The starting design is a 126-residue nanobody that sits against a largely helical face of glutathione S-transferase DHAR2, from the Brassicaceae. All structures and changes in binding described here come from computation, not experiment.

Target sequence: MALDICVKVAVGAPDVLGDCPFSQRVLLTLEEKKLPYKTHLINVSDKPQWFLDISPEGKVPVVKLDGKWVADSDVIVGLLEEKYPEPSLKTPPEFASVGSKIFGAFVTFLKSKDANDGSEKALVDELEALENHLKTHSGPFVAGEKITAVDLSLAPKLYHLEVALGHYKNWSVPESLTSVRNYAKALFSRESFENTKAKKEIVVAGWESKVNA

Starting nanobody, numbered sequentially along the chain: QVQLVESGGGLVQAGGSLRLSCAVSGRDLSLLIIGWFRQAPGKEREFVAGILWLIDKTYVADSAKGRFTISRDNAKNSVYLQMDSLKPEDTALYYCAAMDLVVAGDYSKESAYDYWGQGTQVTVSS

Predicted complex (target, then binder):
């Protein structure tokens, strides 16, 4: 039985998967566990009533599990691991927070209109923390040789960081952070990532209103 | 989910000071702007001050500049609004609210904020 998931539709393209990084996180989890799923594409700027009936807060992603629609990507990923424990994507607790501040620092810098507000440094500091973790631990992933939930949370965020900062700030991850760069490449080259990513122009379009707000 | 609990409201004389507190819980604050809004009787709710948690960047409405200061306490997951040189027109119900950085929106508009506290009353007597 295929799992039903509601995710964002691409801006301006009603039949194309959108750029929501939290939706992609859930899709990556489904792909890596090889769970069959069906996507329902939601126009978040003009939400249909049937969607509001199952998600009163109007947020994506939502997944139908055991007859109930569940929101929040943290909650959804946890329930998927509990219900479908094989293959395990469980991140050891000591690694669960690795890189956890990168997305906030990225969005802060992306939306910054003041070159001297410290937002770039805040992002670089968080990327350096990830660099140091990857250098001091064996394996290509945060917890070692096998991909886990923390990597699937980070992958869409690093993709958005690369695409959006490249476009809006002419900025890229410092070349000295070679472990972070290689880590991102490894994540982006996975079949699960290729099957779930939005095209770069969709990511750029998705950030446009947030950057200009 | 984000929970916000305000405290510190009360009655104060014009020219006096008051410090409001907002305890924030439920998720990582690094993705949030925390804002203070106020609503006087018969008026629309208006932006007072906000703080971008991650980099400690602050925003203060023109009506409050030079008088109100917003700050955070990382250890307590709390945001403070220090209100000095209070005027009778500052009398209002003050709300703490949270905006997710990943939404499109203006930090000075209440429509950008998805999470709200119950409010705390500030009354400034002449």
């Amino acid at each position: 039985m295929a799992l039903d998931i509601c995710v964002k539709v691409a801006v301006g393209a009603p039949d194309v998967l959108g750029d929501c990084p939290f939706s992609q996180r859930v899709l990556l989890t489904l792909e890596e566990k090889k769970l069959p799923y069906k996507t329902h594409l939601i126009n978040v700027s003009d939400k249909p009533q049937w969607f509001l009936d199952i998600s009163p807060e109007g947020k994506v992603p939502v997944v139908k599990l055991d007859g109930k629609w569940v929101a929040d990507s943290d909650v959804i990923v946890g329930l998927l691991e509990e219900k479908y424990p094989e293959p395990s994507l469980k991140t050891p607790p000591e690694f669960a927070s690795v890189g956890s501040k990168i997305f906030g620092a990225f969005v802060t810098f992306l939306k910054s209109k003041d070159a001297n507000d410290g937002s770039e440094k805040a992002l670089v500091d968080e990327l350096e923390a990830l660099e140091n973790h990857l250098k001091t631990h064996s394996g290509p992933f945060v917890a070692g040789e096998k991909i886990t939930a923390v990597d699937l949370s980070l992958a869409p965020k690093l993709y958005h960081l690369e695409v959006a900062l490249g476009h809006y700030k002419n900025w890229s991850v410092p070349e000295s952070l070679t472990s972070v760069r290689n880590y991102a490449k490894a994540l982006f080259s996975r079949e699960s990532f290729e099957n779930t990513k939005a095209k770069k122009e969709i990511v750029v379009a998705g950030w446009e209103s947030k950057v200009n707000a | 989910q984000v929970q916000l609990v305000e405290s510190g409201g009360g009655l104060v004389q014009a020219g006096g000071s008051l410090r409001l507190s907002c305890a924030v819980s439920g998720r990582d604050l690094s993705l949030l702007i925390i804002g203070w809004f106020r609503q006087a009787p018969g008026k629309e709710r208006e932006f007072v001050a906000g703080i971008l948690w991650l980099i400690d960047k602050t925003y203060v409405a023109d009506s409050a500049k030079g008088r109100f200061t917003i700050s955070r306490d990382n250890a307590k997951n709390s945001v403070y609004l220090q209100m000095d040189s209070l005027k009778p027109e500052d009398t209002a119900l003050y709300y703490c609210a949270a905006m997710d950085l990943v939404v499109a929106g203006d930090y000075s508009k209440e429509s950008a904020y998805d999470y709200w506290g119950q409010g705390t009353q500030v009354t400034v007597s002449s």

In the nanobody's CDR1, Leu31 rests on target Phe103 and Gly104. CDR2 covers target Ala105, Thr108 and Ser119, and its Lys57 forms a salt bridge with target Asp117. CDR3 sets Val102 against target Phe103 and Val107 and makes backbone hydrogen bonds to target Lys111 and Lys210. In the framework, Gln1 hydrogen-bonds to target Glu57. This design is the current lead until a variant improves on it.

The first variant swaps isoleucine 55 to tyrosine in CDR2, where the isoleucine lies against target Thr108, Asp117 and Ser119. Predicted affinity decreases. The variant cannot be placed reliably, so its contacts are unknown, but a long aromatic side chain may fit poorly where the target's helices and loop meet.

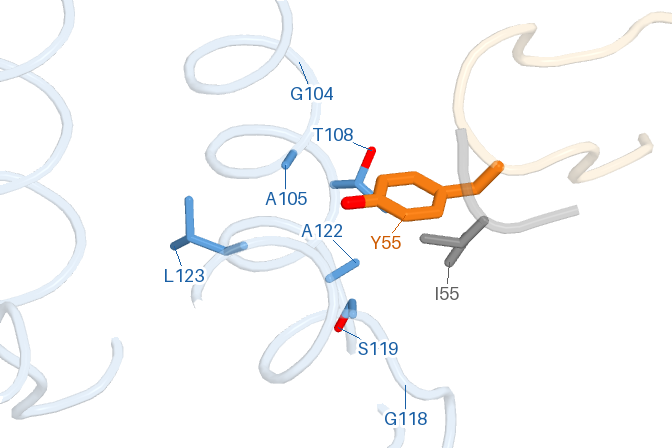
Isoleucine 55 to tyrosine, with the old side chain in gray, the new one in orange, and target residues including Thr108, Ser119 and Ala122 in blue. Throughout, dashed lines are the polar contacts of just the one model drawn; the text goes by what most predictions agree on, which may be fewer bonds.

In CDR3, the next swap is leucine 101 to tyrosine, at a residue that makes a backbone hydrogen bond to target Lys111. This is predicted to be damaging. No dependable pose emerges. Tyrosine has the same backbone groups, so the side chain's shape may affect how the loop settles.

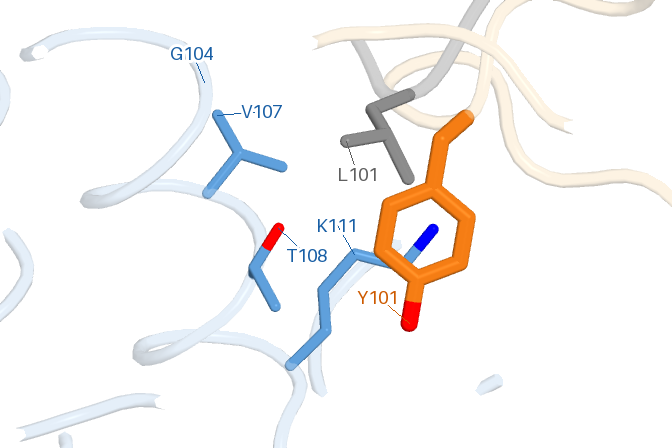
Leucine 101 to tyrosine, beside target Val107, Thr108 and Lys111.

Serine 30 to glutamine in CDR1 comes together with alanine 104 to glutamine in CDR3. The serine grazes target Lys101 and Gly104, while the alanine rests on target Ser209 and Lys210. The pair lowers predicted affinity. With the binding geometry uncertain and neither swap tested alone, the loss cannot be assigned to either.

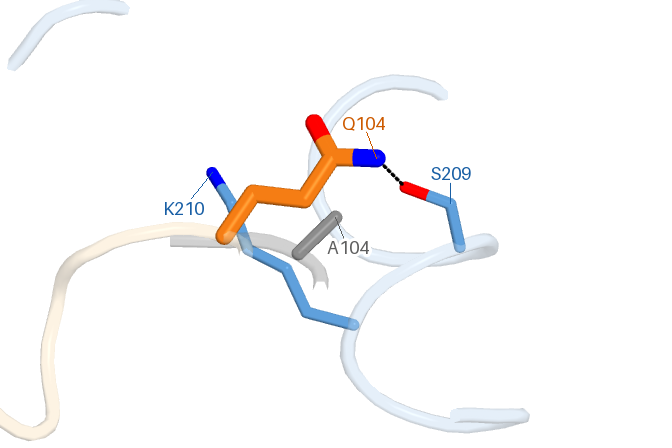
Alanine 104 to glutamine, with target Ser209 and Lys210.

Glycine 105 to arginine alters a CDR3 residue that only brushes Ala213, the target's C-terminus. The swap is predicted to be damaging. Where the arginine goes is unclear, but glycine permits backbone angles that other residues resist, and the loop may need that freedom.

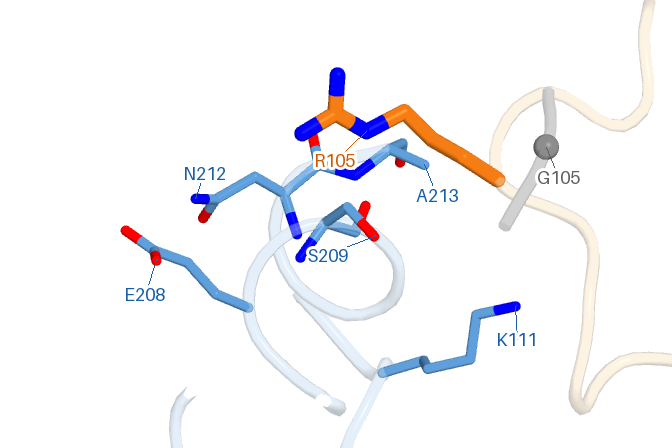
Glycine 105 to arginine, overlaid on the lead's pose near target Ser209, Asn212 and Ala213.

Another variant changes alanine 104 to tyrosine, at CDR3's contact with target Ser209 and Lys210. Predicted affinity falls. There is no trustworthy structure to inspect, though the loop, as it sits in this lead, may lack room for a large ring.

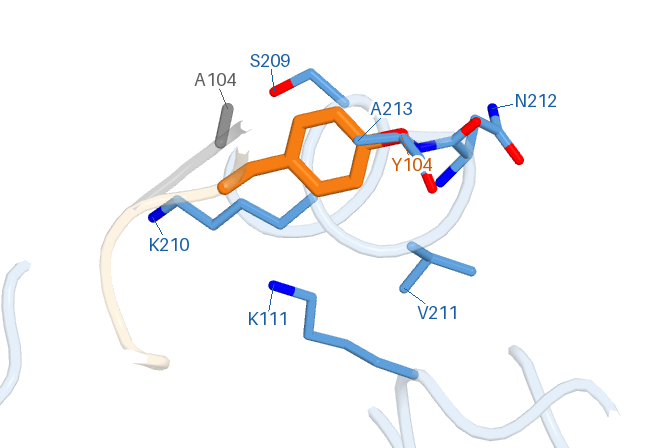
Alanine 104 to tyrosine, overlaid on the lead's pose near target Lys111, Ser209 and Lys210.

Alanine 104 to valine puts a small branched side chain at that same contact with target Ser209 and Lys210. It is predicted to be tolerated, with essentially no change, and the lead keeps its alanine. Valine's contacts are unresolved, but modest extra bulk seems to cost little here.

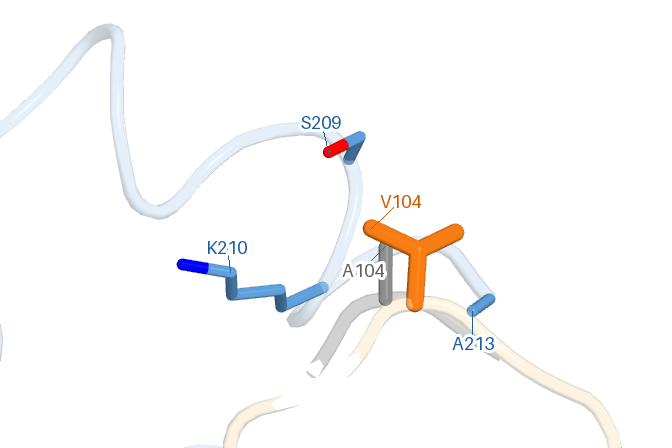
Alanine 104 to valine, with target Ser209, Lys210 and Ala213.

Next, leucine 52 to tyrosine in CDR2 is paired with leucine 101 to serine in CDR3. Leu52 leans on target Thr108, and Leu101 has its backbone bond to target Lys111. Together they are predicted to be damaging. The variant has no reliable pose, and this result alone cannot separate the swaps.

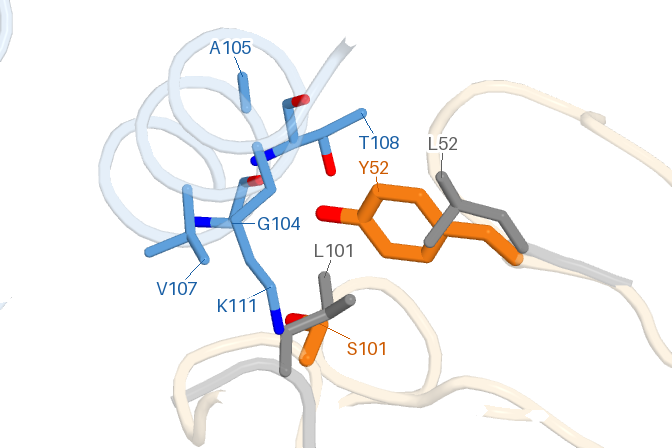
Leucine 52 to tyrosine and leucine 101 to serine, overlaid on the lead's pose near target Thr108 and Lys111.

Leucine 101 to serine is then made alone, isolating the residue bonded to target Lys111. Predicted affinity decreases, so this swap could account for the preceding loss. Its contacts cannot be established. Since both a small polar residue and a large aromatic one fare worse, the position seems to prefer leucine's medium-sized aliphatic shape.

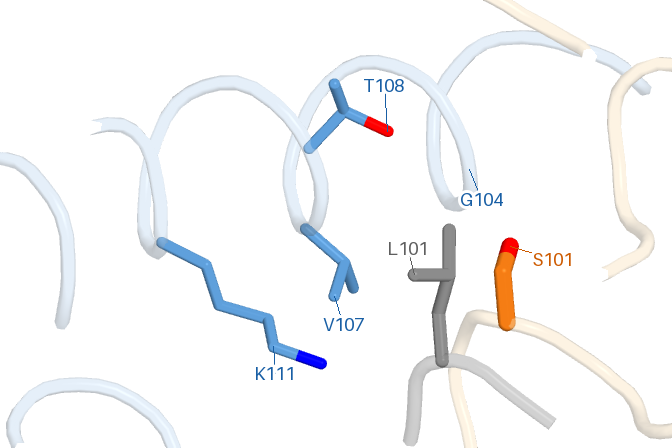
Leucine 101 to serine, beside target Val107, Thr108 and Lys111.

Lysine 57 to histidine is combined with leucine 101 to serine, changing CDR2's salt-bridge partner for target Asp117 along with the CDR3 residue bonded to target Lys111. The combination is predicted to be damaging, and its placement is uncertain. Histidine, shorter and mostly neutral, would probably pair less well with aspartate, but the serine may explain the result by itself.

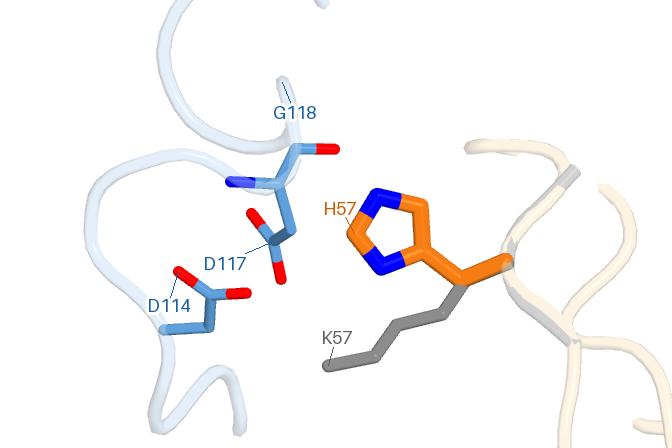
Lysine 57 to histidine, overlaid on the lead's pose near target Asp114, Asp117 and Gly118.

Glycine 105 to tyrosine adds a ring where CDR3 lightly meets target Ala213. Predicted affinity drops, leaving the starting design as the current lead. No clear pose explains the loss, but similar results for arginine and tyrosine suggest a need for small size or backbone flexibility.

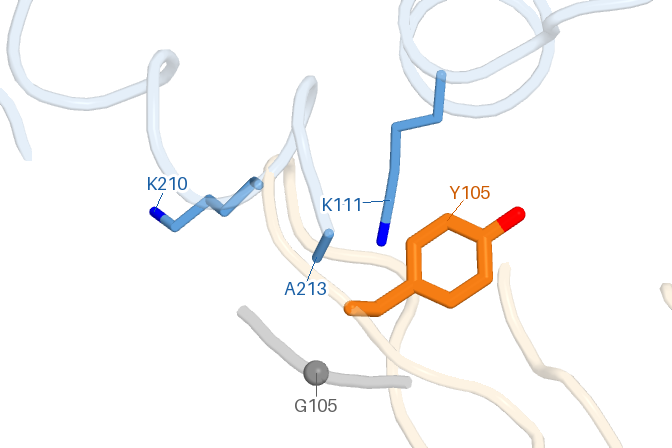
Glycine 105 to tyrosine, overlaid on the lead's pose near target Lys111, Lys210 and Ala213.

In CDR1, leucine 31 to glycine removes the side chain resting on target Phe103 and Gly104. Predicted affinity increases greatly, and this variant becomes the current lead. Gly31 only skims target Gly104, but contacts shift elsewhere. Binder Asp28 gains a salt bridge with target Lys101, and binder Leu54 gains packing against target Thr108 and Ala122. The links from binder Gln1 to target Glu57 and from binder Lys57 to target Asp117 are lost. Removing bulk may let the nanobody settle better against the helix, so a residue that makes contacts can still be in the way.

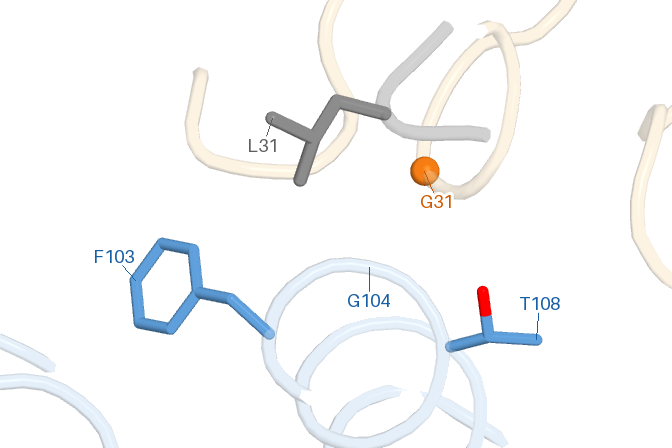
Leucine 31 to glycine, with target Phe103, Gly104 and Thr108.

On this background, leucine 52 to tyrosine accompanies valine 102 to tyrosine. In the current lead, CDR2's Leu52 hardly reaches target Thr108, while CDR3's Val102 lies against target Phe103, Val107 and Trp207. The pair is predicted to be advantageous, and both swaps are carried forward.

Tyr52 now packs against target Thr108, and Tyr102 meets target Pro21, Phe22, Phe103, Trp207 and Lys210. Binder Ser30 settles against target Lys101, and Lys57 regains its bridge to target Asp117. Binder Asp28 loses its bridge, and Ala104 its packing with target Ser209. A larger ring plausibly fills the target's aromatic pocket better than valine, although neither tyrosine can be credited alone.

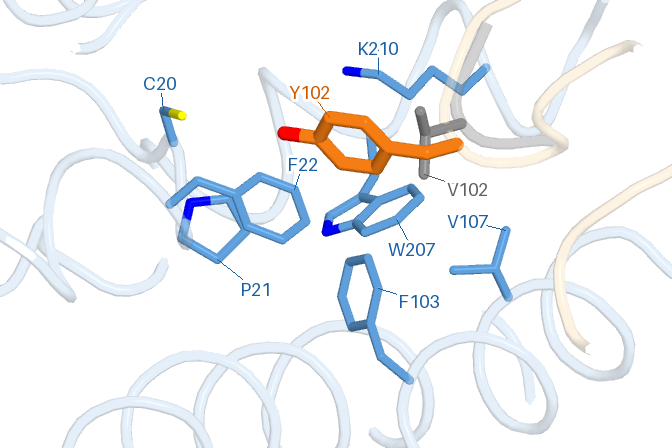
Valine 102 to tyrosine, among target Pro21, Phe22, Phe103, Trp207 and Lys210.

The next variant joins isoleucine 55 to arginine in CDR2 with tyrosine 115 to glutamine in CDR3. Ile55 sits against target Thr108, Asp117 and Ser119, whereas Tyr115 has only glancing contact with target Lys59. Predicted affinity decreases sharply, and no credible pose remains. A preference for compact, nonpolar isoleucine would fit both this result and the earlier tyrosine at 55, but the swap at 115 may contribute.

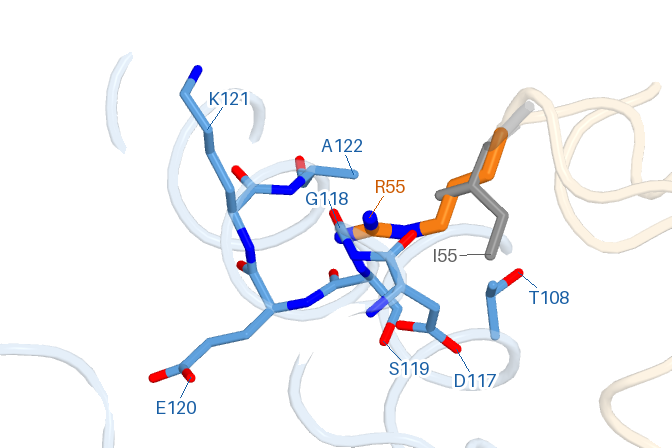
Isoleucine 55 to arginine, overlaid on the lead's pose near target Thr108, Asp117 and Ser119.

Tyrosine 102 to aspartate replaces the CDR3 ring lodged among target Pro21, Phe22, Phe103, Trp207 and Lys210. The swap is predicted to be severely damaging. The new contacts cannot be read with confidence. Aspartate probably gives up the ring's packing and brings a charge into mostly nonpolar surroundings, a cost the nearby lysine does not appear to repay.

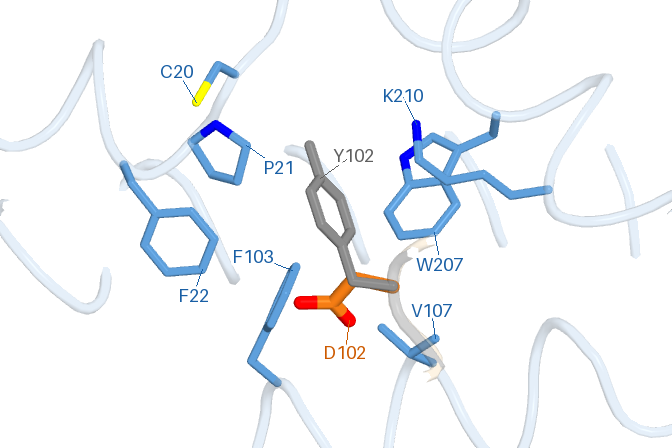
Tyrosine 102 to aspartate, overlaid on the lead's pose among target Phe22, Phe103, Trp207 and Lys210.

Alanine 104 to tyrosine is now made in the current lead, where this CDR3 alanine rests on target Lys210. Predicted affinity increases, and the variant takes over as the lead. Tyr104 makes a backbone hydrogen bond to target Lys111, which does not by itself explain a benefit from the ring. The same swap is predicted to be damaging in the starting design, so the intervening changes at 31, 52 and 102 may have reseated the loop to accommodate it.

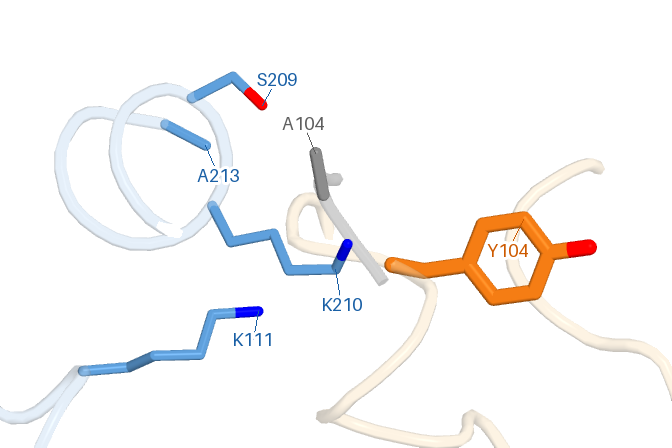
Alanine 104 to tyrosine, with target Lys111, Ser209, Lys210 and Ala213.

Aspartate 28 to serine in CDR1 is tried with leucine 101 to tyrosine in CDR3. Asp28 just grazes target Ser100 and Lys101, while Leu101 lies against target Thr108 and keeps its backbone bond to target Lys111. Predicted affinity falls steeply, and neither swap is kept. The pose is unresolved. The earlier losses at position 101 make the tyrosine the likelier cause, without clearing the serine.

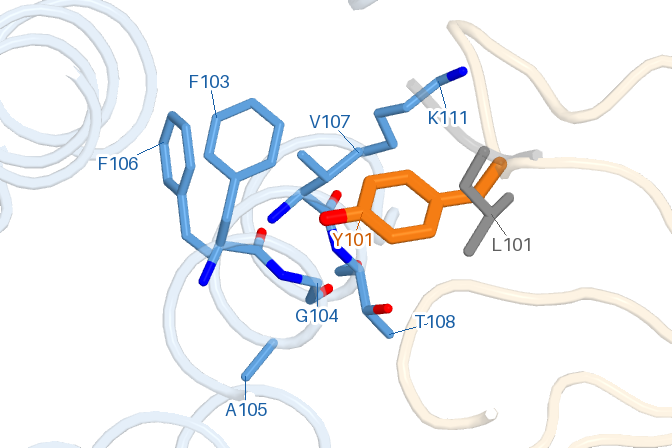
Leucine 101 to tyrosine, overlaid on the lead's pose near target Val107, Thr108 and Lys111.

The best design overall carries leucine 31 to glycine, leucine 52 to tyrosine, valine 102 to tyrosine and alanine 104 to tyrosine. Its predicted affinity is far above that of the start, and its interface is modelled with confidence.

Final nanobody: QVQLVESGGGLVQAGGSLRLSCAVSGRDLSGLIIGWFRQAPGKEREFVAGIYWLIDKTYVADSAKGRFTISRDNAKNSVYLQMDSLKPEDTALYYCAAMDLYVYGDYSKESAYDYWGQGTQVTVSS

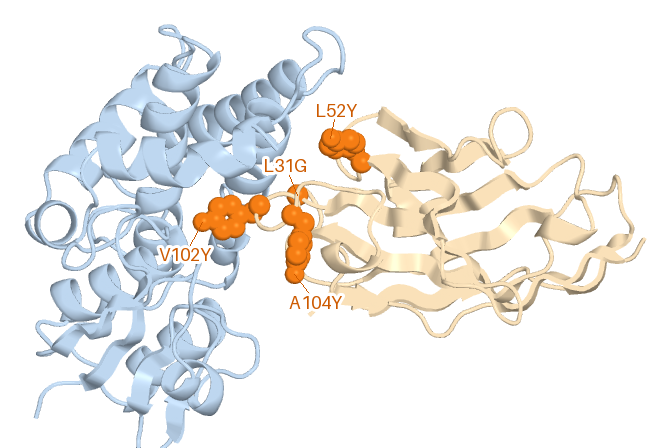
The whole final complex, with the target in pale blue, the binder in pale orange and the side chains that differ from the start as orange spheres.

Against this face of DHAR2, the predictions favor a binder with an aromatic residue at 102, reaching into the pocket of target Pro21, Phe22, Phe103, Val107, Trp207 and Lys210. On either side, binder Leu101 and Tyr104 make backbone hydrogen bonds to target Lys111, with tyrosine at 104 favored only after the other retained swaps. Glycine is favored over leucine at binder position 31, facing the target helix.

In CDR2, the favored arrangement has Tyr52 and a compact, nonpolar Ile55 against target Thr108, with Leu54 on target Ala105 and Ala122. Positive charges complete the modelled interface, binder Lys57 pairing with target Asp117 and binder Arg27 with target Asp74, though neither is tested in isolation. The predictions argue against aspartate at binder position 102, serine or tyrosine at 101, and large side chains at 55 or 105.